Scientist: The target is a DUF559 domain-containing protein from Myxococcia, possibly a single domain of it: MKRKRVKPILRQRAAELRKNETSTEIVLWKYLRKKRMCGLTFRRQHPIGDFIVDFYCPKIGLVIELDGLVHKTQQERDVERSRLLQAIGCTIIRFENHLVFEQLDLVLGNIRTVCLALSSKG

The starting nanobody, numbered sequentially, is: DVQLQESGGGLVQAGGSLRLSCAASGSIFSFDVMGWWRQAPGKEREFVARIGSNGRTRLADSVKGRFTISIDSAENTLALQMNRLKPEDTAVYYCFAINNGLYWGQGTQVTVSS

This is the structural model for those sequences.
Amino acid sequence: MKRKRVKPILRQRAAELRKNETSTEIVLWKYLRKKRMCGLTFRRQHPIGDFIVDFYCPKIGLVIELDGLVHKTQQERDVERSRLLQAIGCTIIRFENHLVFEQLDLVLGNIRTVCLALSSKG
Amino acid sequence: DVQLQESGGGLVQAGGSLRLSCAASGSIFSFDVMGWWRQAPGKEREFVARIGSNGRTRLADSVKGRFTISIDSAENTLALQMNRLKPEDTAVYYCFAINNGLYWGQGTQVTVSS
């Protein structure tokens, strides 16, 4: 069976994304911890129902998830996961891991915007 | 990908009214939260109003009693009724929606002259 040239490049890219998953959580946590985001308390790897979510703010019911490689099957599971979390009363936002490194200010701005929109004192 | 498009902006005298609309490319009921932000020249964006999927609304203190946010299910649009407008309401108004992400419209200009 012949190996395609493009397949090794895709394998390398996938490995790079997996290597950086913990790093993206560490980077984002620096800005969420100790009430640094809008004065709100966030928790990491928090259990909600049958799920463990990446970041959770109890006061406003906000779940933040960092997603690695995106595939059709992952998108279908993400939709079902979101619906179950929404049924519990959570609002979910998701960011691809590469955005945390490539566009951190955009990610933080979006999180701040959502936090303010969900807060009682807007 | 969700697309939001605002309409209804314009020039109005102080004390007047405007109604903004935001059309969504998908069902408006698929969002957890929809609402409006605004940005005046040289200022940071500021929250105006939001409505949740349960129909509960929240407005910024600066617009309470003057603005009303609602969903028109027949038109599949979000609306912002703005009454007793003041010059300080002058801004670009952005529709936003939250569902598995944050989505923005392109904005519509509202200018309130004294």

All structures here, and all judgments of whether binding rises, falls or holds, are computed rather than measured.

How would you categorise aspartate in place of the binder's Asn100, in CDR3?

Colleague: As affinity-reducing, by prediction, so the starting design remains the incumbent. Asn100 hydrogen-bonds to the target's Ser82 and pairs backbone to backbone with its Ile92. Aspartate is similar in shape but brings a charge and cannot donate a side-chain hydrogen bond. That may matter, though the variant has no reliable pose to examine.

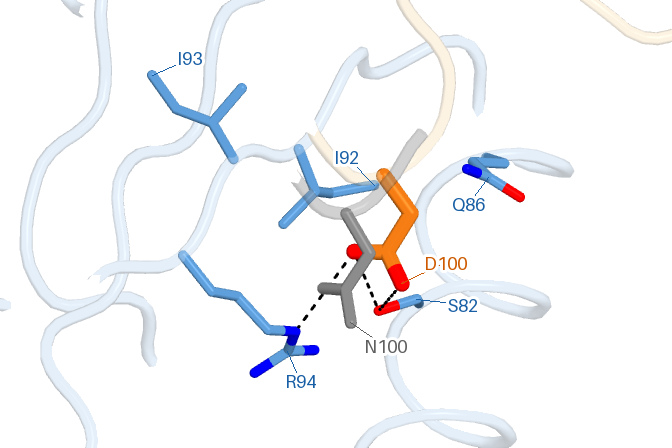
Aspartate in place of Asn100 near Ser82 and Ile92, with the old side chain gray, the new one orange and target residues blue. Here and below, any dashes link polar atoms that lie close in one sampled model; some don't hold up in repeat predictions, and the text doesn't count them.

Scientist: Is a design with methionine in place of Ile98, also in CDR3, predicted to bind more strongly?

Colleague: No, it appears to bind far more weakly. Ile98 rests against the target's helical Val114, and with methionine the complex becomes uncertain. A longer, more flexible chain may fit less well than a compact, branched one.

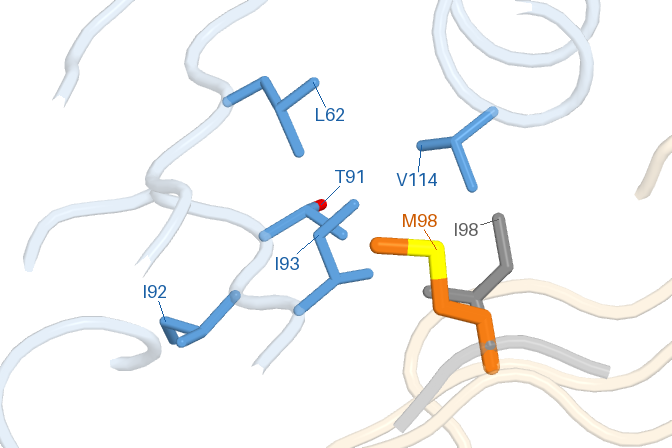
Methionine in place of Ile98, laid onto the earlier pose near the target's Ile93 and Val114.

Scientist: Say whether glutamine in place of Arg58, in CDR2, together with histidine in place of Asn99, in CDR3, raises binding.

Colleague: It doesn't; it lowers predicted binding. Arg58 lies along the target's Ser119 and Ser120, hydrogen-bonding to the Ser119 backbone, while Asn99 hydrogen-bonds to its Gln86. The variant cannot be placed with confidence, and I can't divide the loss between the substitutions.

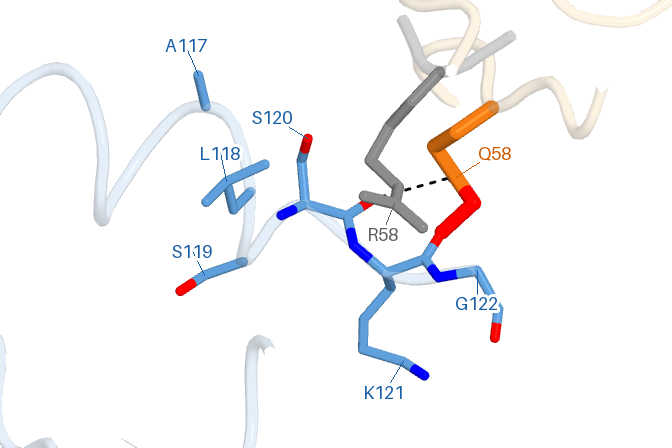
Glutamine in place of Arg58, beside the target's Ser119 and Ser120.

Scientist: In your view, is tyrosine in place of Asn100 a gain or a loss?

Colleague: Seemingly a gain in predicted binding, and it becomes the incumbent. The hydrogen bond to the target's Ser82 gives way to packing against Ser82 and Ile92, and the backbone pairing now takes in Arg94 as well as Ile92. The binder's Asn99 loses its bond to Gln86, but I infer that the broad ring and longer pairing with the target's strand outweigh that.

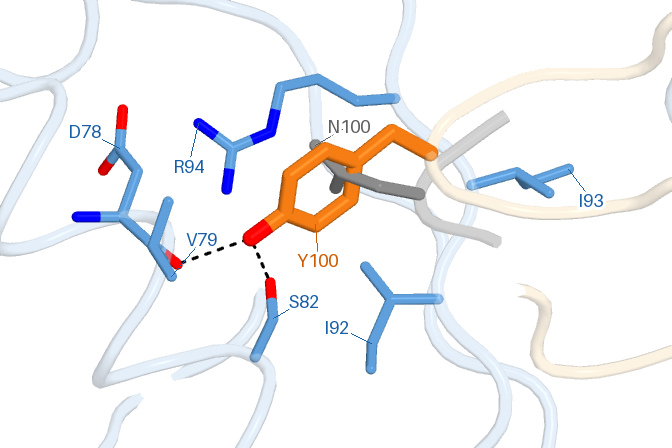
Tyrosine in place of Asn100, with the target's Ser82, Ile92 and Arg94.

Scientist: I need a binder at least as good as the incumbent. Does histidine in place of Arg58 clear that bar?

Colleague: No, it is predicted to fall far short. In the incumbent, Arg58 touches the target's Ser120 and hydrogen-bonds to its backbone. Histidine yields no dependable pose; being shorter and mostly uncharged, it may not reach or hold that loop.

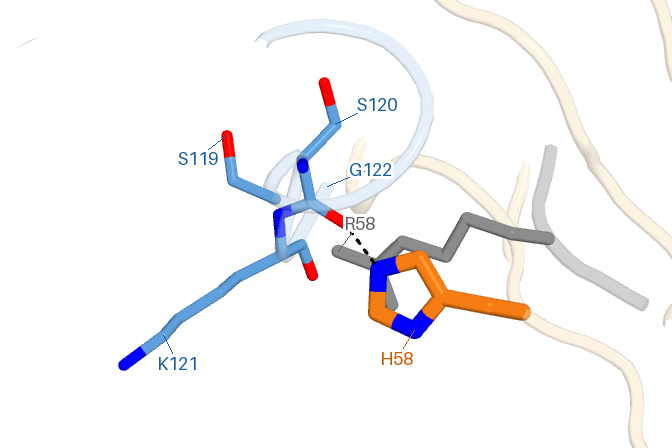
Histidine in place of Arg58, near the target's Ser119 through Gly122.

Scientist: Is the interaction likely to be reinforced by leucine in place of Arg50, in CDR2?

Colleague: No, it is predicted to be badly undermined. Arg50 hydrogen-bonds to the backbone of the target's Ala117 and Leu118, at the end of a helix, where carbonyls are typically free to accept such bonds. Leucine's side chain cannot donate any, which may be why no convincing complex emerges.

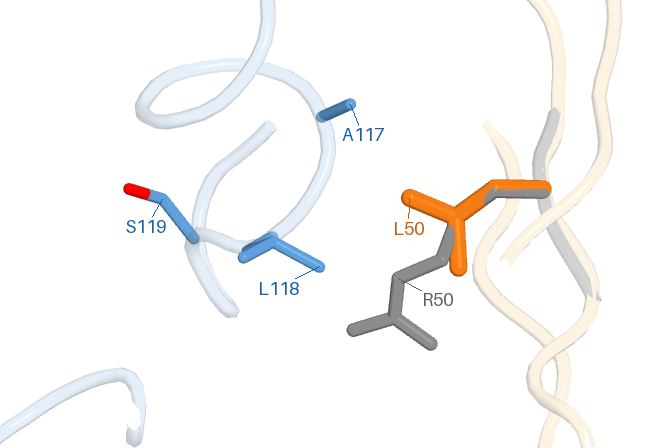
Leucine in place of Arg50, laid onto the earlier pose beside the target's Ala117, Leu118 and Ser119.

Scientist: How would you categorise leucine in place of Arg58?

Colleague: Strongly affinity-reducing, in the prediction. Leucine could offer packing, but not arginine's hydrogen bond to the target's Ser120 backbone, and the binding mode is unresolved. Taken with histidine, this suggests the site wants a long, charged donor.

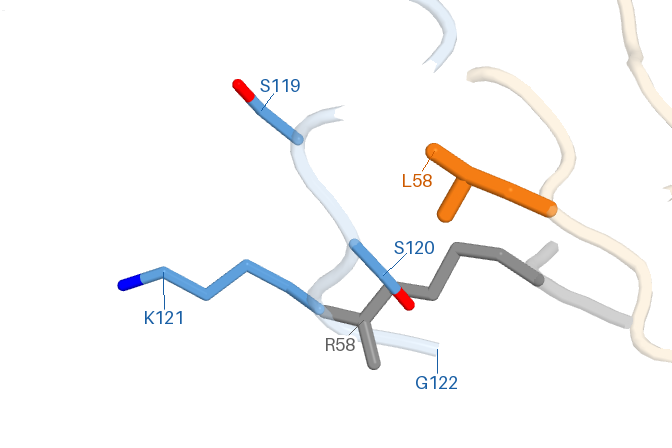
Leucine in place of Arg58, near the target's Ser119 through Gly122.

Scientist: Is threonine in place of Tyr100 predicted to strengthen binding?

Colleague: No, it appears to weaken it greatly. Tyr100 covers the target's Ser82 and Ile92 while its backbone pairs with Ile92 and Arg94. Threonine keeps a hydroxyl but has much less surface to bury. That is a plausible cause, although its pose is too uncertain to check.

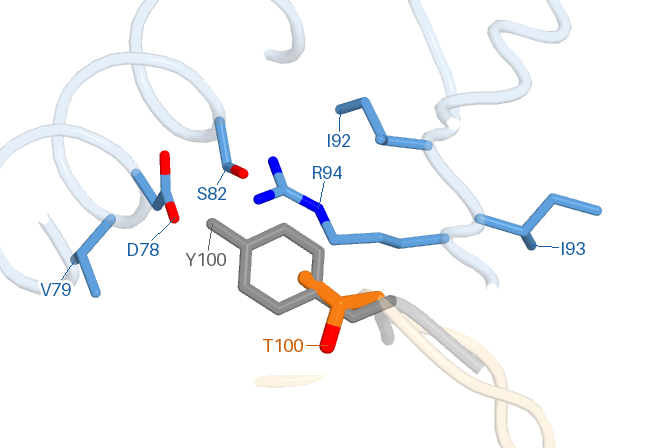
Threonine in place of Tyr100, laid onto the earlier pose near the target's Ser82, Ile92 and Arg94.

Scientist: Say whether arginine in place of Asn99 raises binding.

Colleague: It does, by prediction, and the incumbent now carries both Arg99 and Tyr100. Asn99 only grazes the target's Gln86 and Ile92 by this stage, so there is little to lose. But arginine makes no lasting contact with the target, so the contacts don't explain the gain.

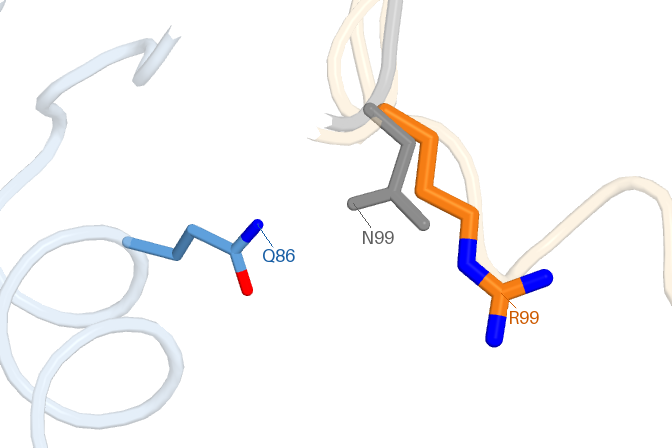
Arginine in place of Asn99, with the target's Gln86.

Scientist: Is leucine in place of Gly52, in CDR2, combined with valine in place of Ile98, a gain or a loss?

Colleague: A predicted gain, and both pass into the incumbent. Gly52 has no stable contact, whereas leucine brushes the target's Leu118. Valine trades isoleucine's packing on Val114 for light contact with Thr91, Ile92, Ile93 and Val114. Elsewhere, the binder's Asp32 and Arg58 gain hydrogen bonds to the target's Ile92 and Leu116 backbones respectively, and Arg50 settles against Ala117. The whole face may seat better, but neither substitution can be credited alone.

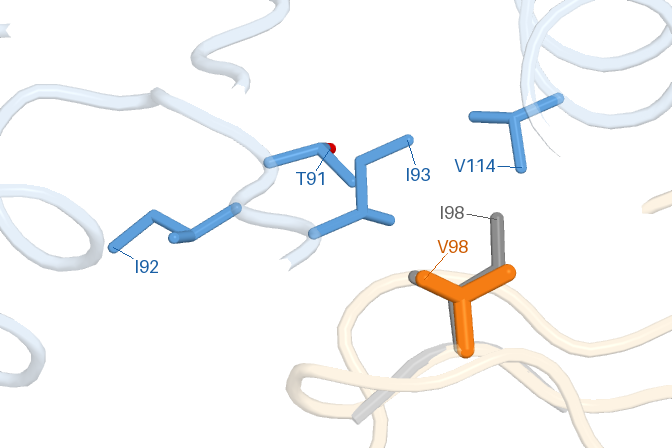
Valine in place of Ile98, among the target's Thr91, Ile92, Ile93 and Val114.

Scientist: Does glutamine in place of Arg50 at least match the incumbent?

Colleague: No, its predicted binding falls well below. Arg50 packs against the target's Ala117 and bonds to its backbone; glutamine bonds to Ser120 instead, and the binder shifts. Its Val33 meets Ala117, and its Asp32 leaves Gln86 and Thr91 for a salt bridge with the target's Lys121. Since leucine also does poorly, arginine's reach and charge probably help fix the binder's position.

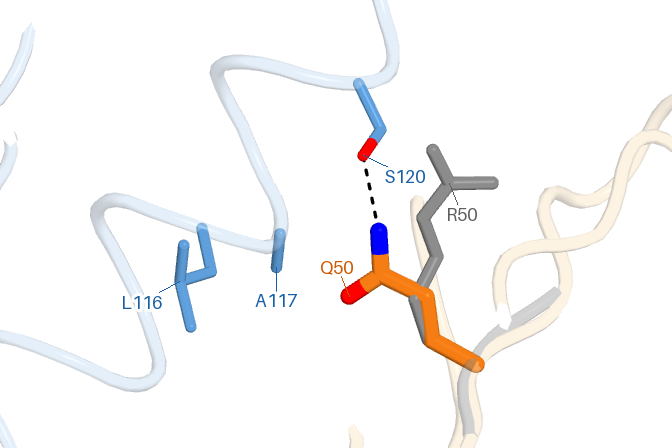
Glutamine in place of Arg50, with the old binder laid onto the new pose near the target's Leu116, Ala117 and Ser120.

Scientist: Is proline in place of Arg99 likely to reinforce the interaction?

Colleague: No, it is expected to undermine it severely. Arg99 only skims the target's Ile92, yet proline leaves no credible pose. Proline restricts the backbone and removes its amide hydrogen, so it may distort CDR3 right beside the pairing made by Tyr100.

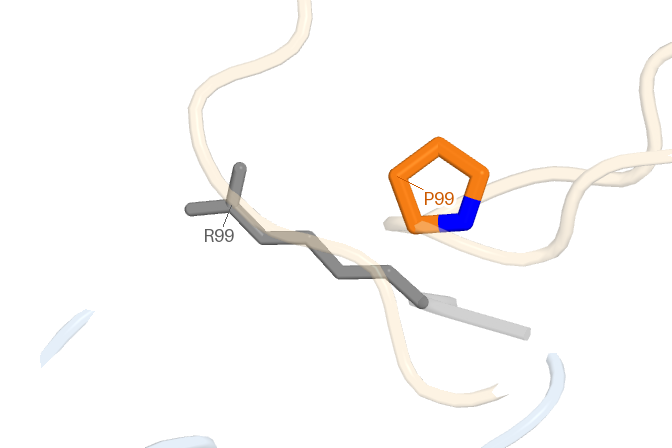
Proline in place of Arg99, with no target residue close enough to be drawn.

Scientist: And which category fits isoleucine in place of Arg99?

Colleague: Affinity-neutral, as computed, so the incumbent keeps arginine. The faint contact with the target's Ile92 goes, and isoleucine forms no persistent one. With such different side chains performing alike, positive charge seems unnecessary here.

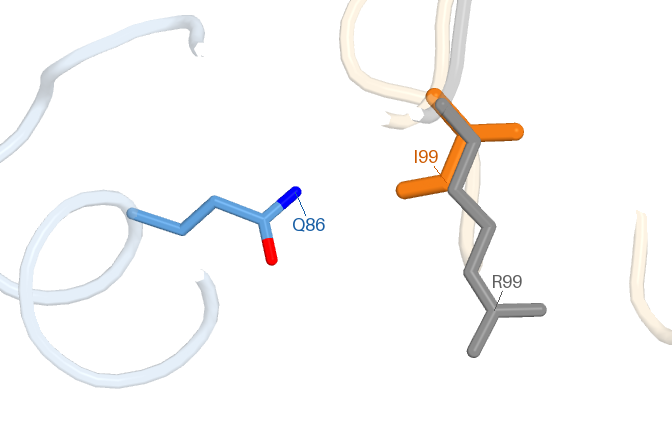
Isoleucine in place of Arg99, with the target's Gln86.

Scientist: Take tyrosine in place of Asp32, in CDR1, with methionine in place of Tyr100. Is that design predicted to bind more strongly?

Colleague: No, it appears to bind more weakly. Tyr32 packs against the target's Gln86, Thr91 and Ile92, but lacks aspartate's hydrogen bonds to Gln86 and the Ile92 backbone. Met100 preserves the strand pairing and touches Ile92 and Arg94, but gives up Ser82. Either loss, or both, could be responsible.

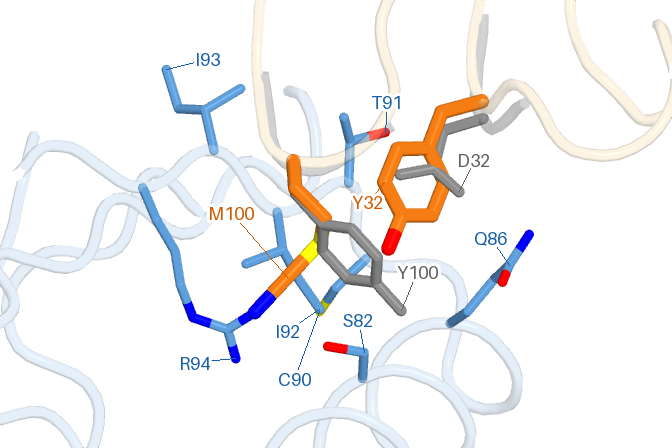
Methionine in place of Tyr100 and tyrosine in place of Asp32, near the target's Ser82, Gln86, Thr91, Ile92 and Arg94.

Scientist: Say whether lysine in place of Gly101, in CDR3, raises binding.

Colleague: It does in the prediction, and Lys101 joins the incumbent. Glycine has no regular contact, and lysine just reaches the target's Ile93. Meanwhile the binder's Arg58 loses hydrogen bonds to the Leu116 and Ala117 backbones, and its Leu102 comes off Val114. The contacts don't account for the gain; replacing a flexible glycine might steady the loop.

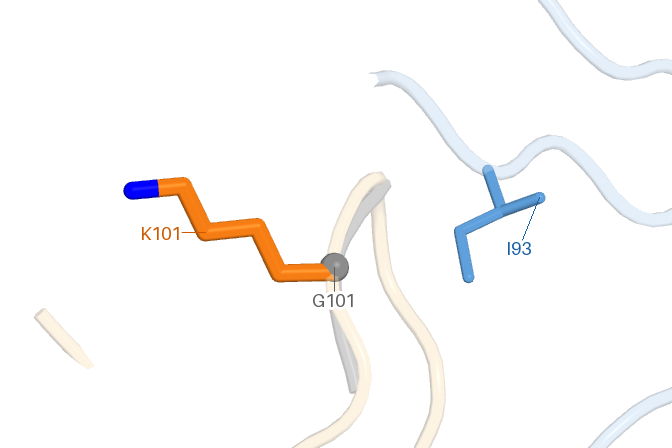
Lysine in place of Gly101, beside the target's Ile93.

Scientist: Would you call proline in place of Lys101 a gain or a loss?

Colleague: A large predicted loss, with no trustworthy pose. Lysine's slight contact with the target's Ile93 seems too little to explain it, especially as glycine is tolerated. More likely, proline forces a backbone shape that disturbs the neighbouring strand pairing.

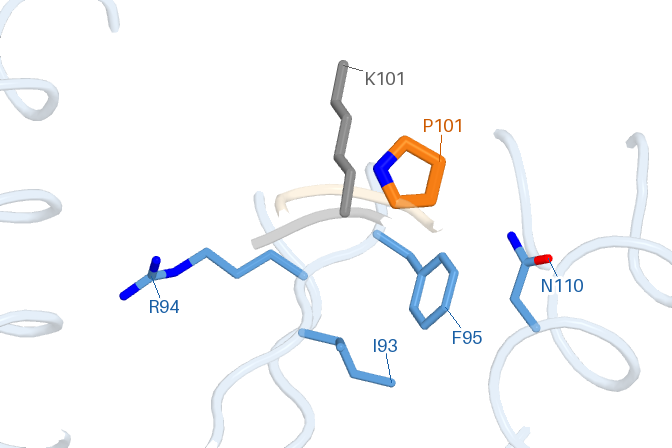
Proline in place of Lys101, near the target's Ile93, Arg94, Phe95 and Asn110.

Scientist: Which design is best overall?

Colleague: The incumbent with Leu52, Val98, Arg99, Tyr100 and Lys101. It has a confidently modelled interface and is predicted to bind far better than the start. Its sequence is: DVQLQESGGGLVQAGGSLRLSCAASGSIFSFDVMGWWRQAPGKEREFVARILSNGRTRLADSVKGRFTISIDSAENTLALQMNRLKPEDTAVYYCFAVRYKLYWGQGTQVTVSS

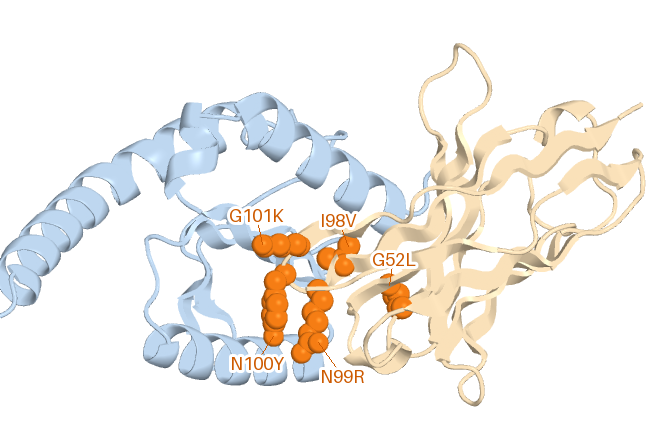
The final complex, with the target pale blue, the binder pale orange and side chains that differ from the start as orange spheres.

Scientist: So what does this target want from a binder?

Colleague: The predictions favor a hold on both its strand and the end of its helix. At the strand, they favor tyrosine at binder position 100, packing against the target's Ser82 and Arg94 while pairing with the Ile92 and Arg94 backbone. The binder's Asp32 adds hydrogen bonds to Gln86 and Ile92, though it is never changed alone. At the helix end, they favor arginines at binder positions 50 and 58, bonding to the backbone of the target's Ala117 and Ser119.

Between these, the binder's Trp37, Phe47, Phe96, Leu102 and Trp104 cover the target's helix around Thr113 and Ala117, with the binder's Val33 on Leu118; none of those is varied. Position 98 seems to suit a compact, branched side chain, with valine supported only alongside Leu52. Position 99 accepts arginine or isoleucine, and 101 prefers lysine to glycine.

The predictions argue against shorter replacements for Arg50 or Arg58, aspartate or threonine at 100, methionine at 98, and proline at 99 or 101, where even a residue that hardly meets the target may help shape the loop.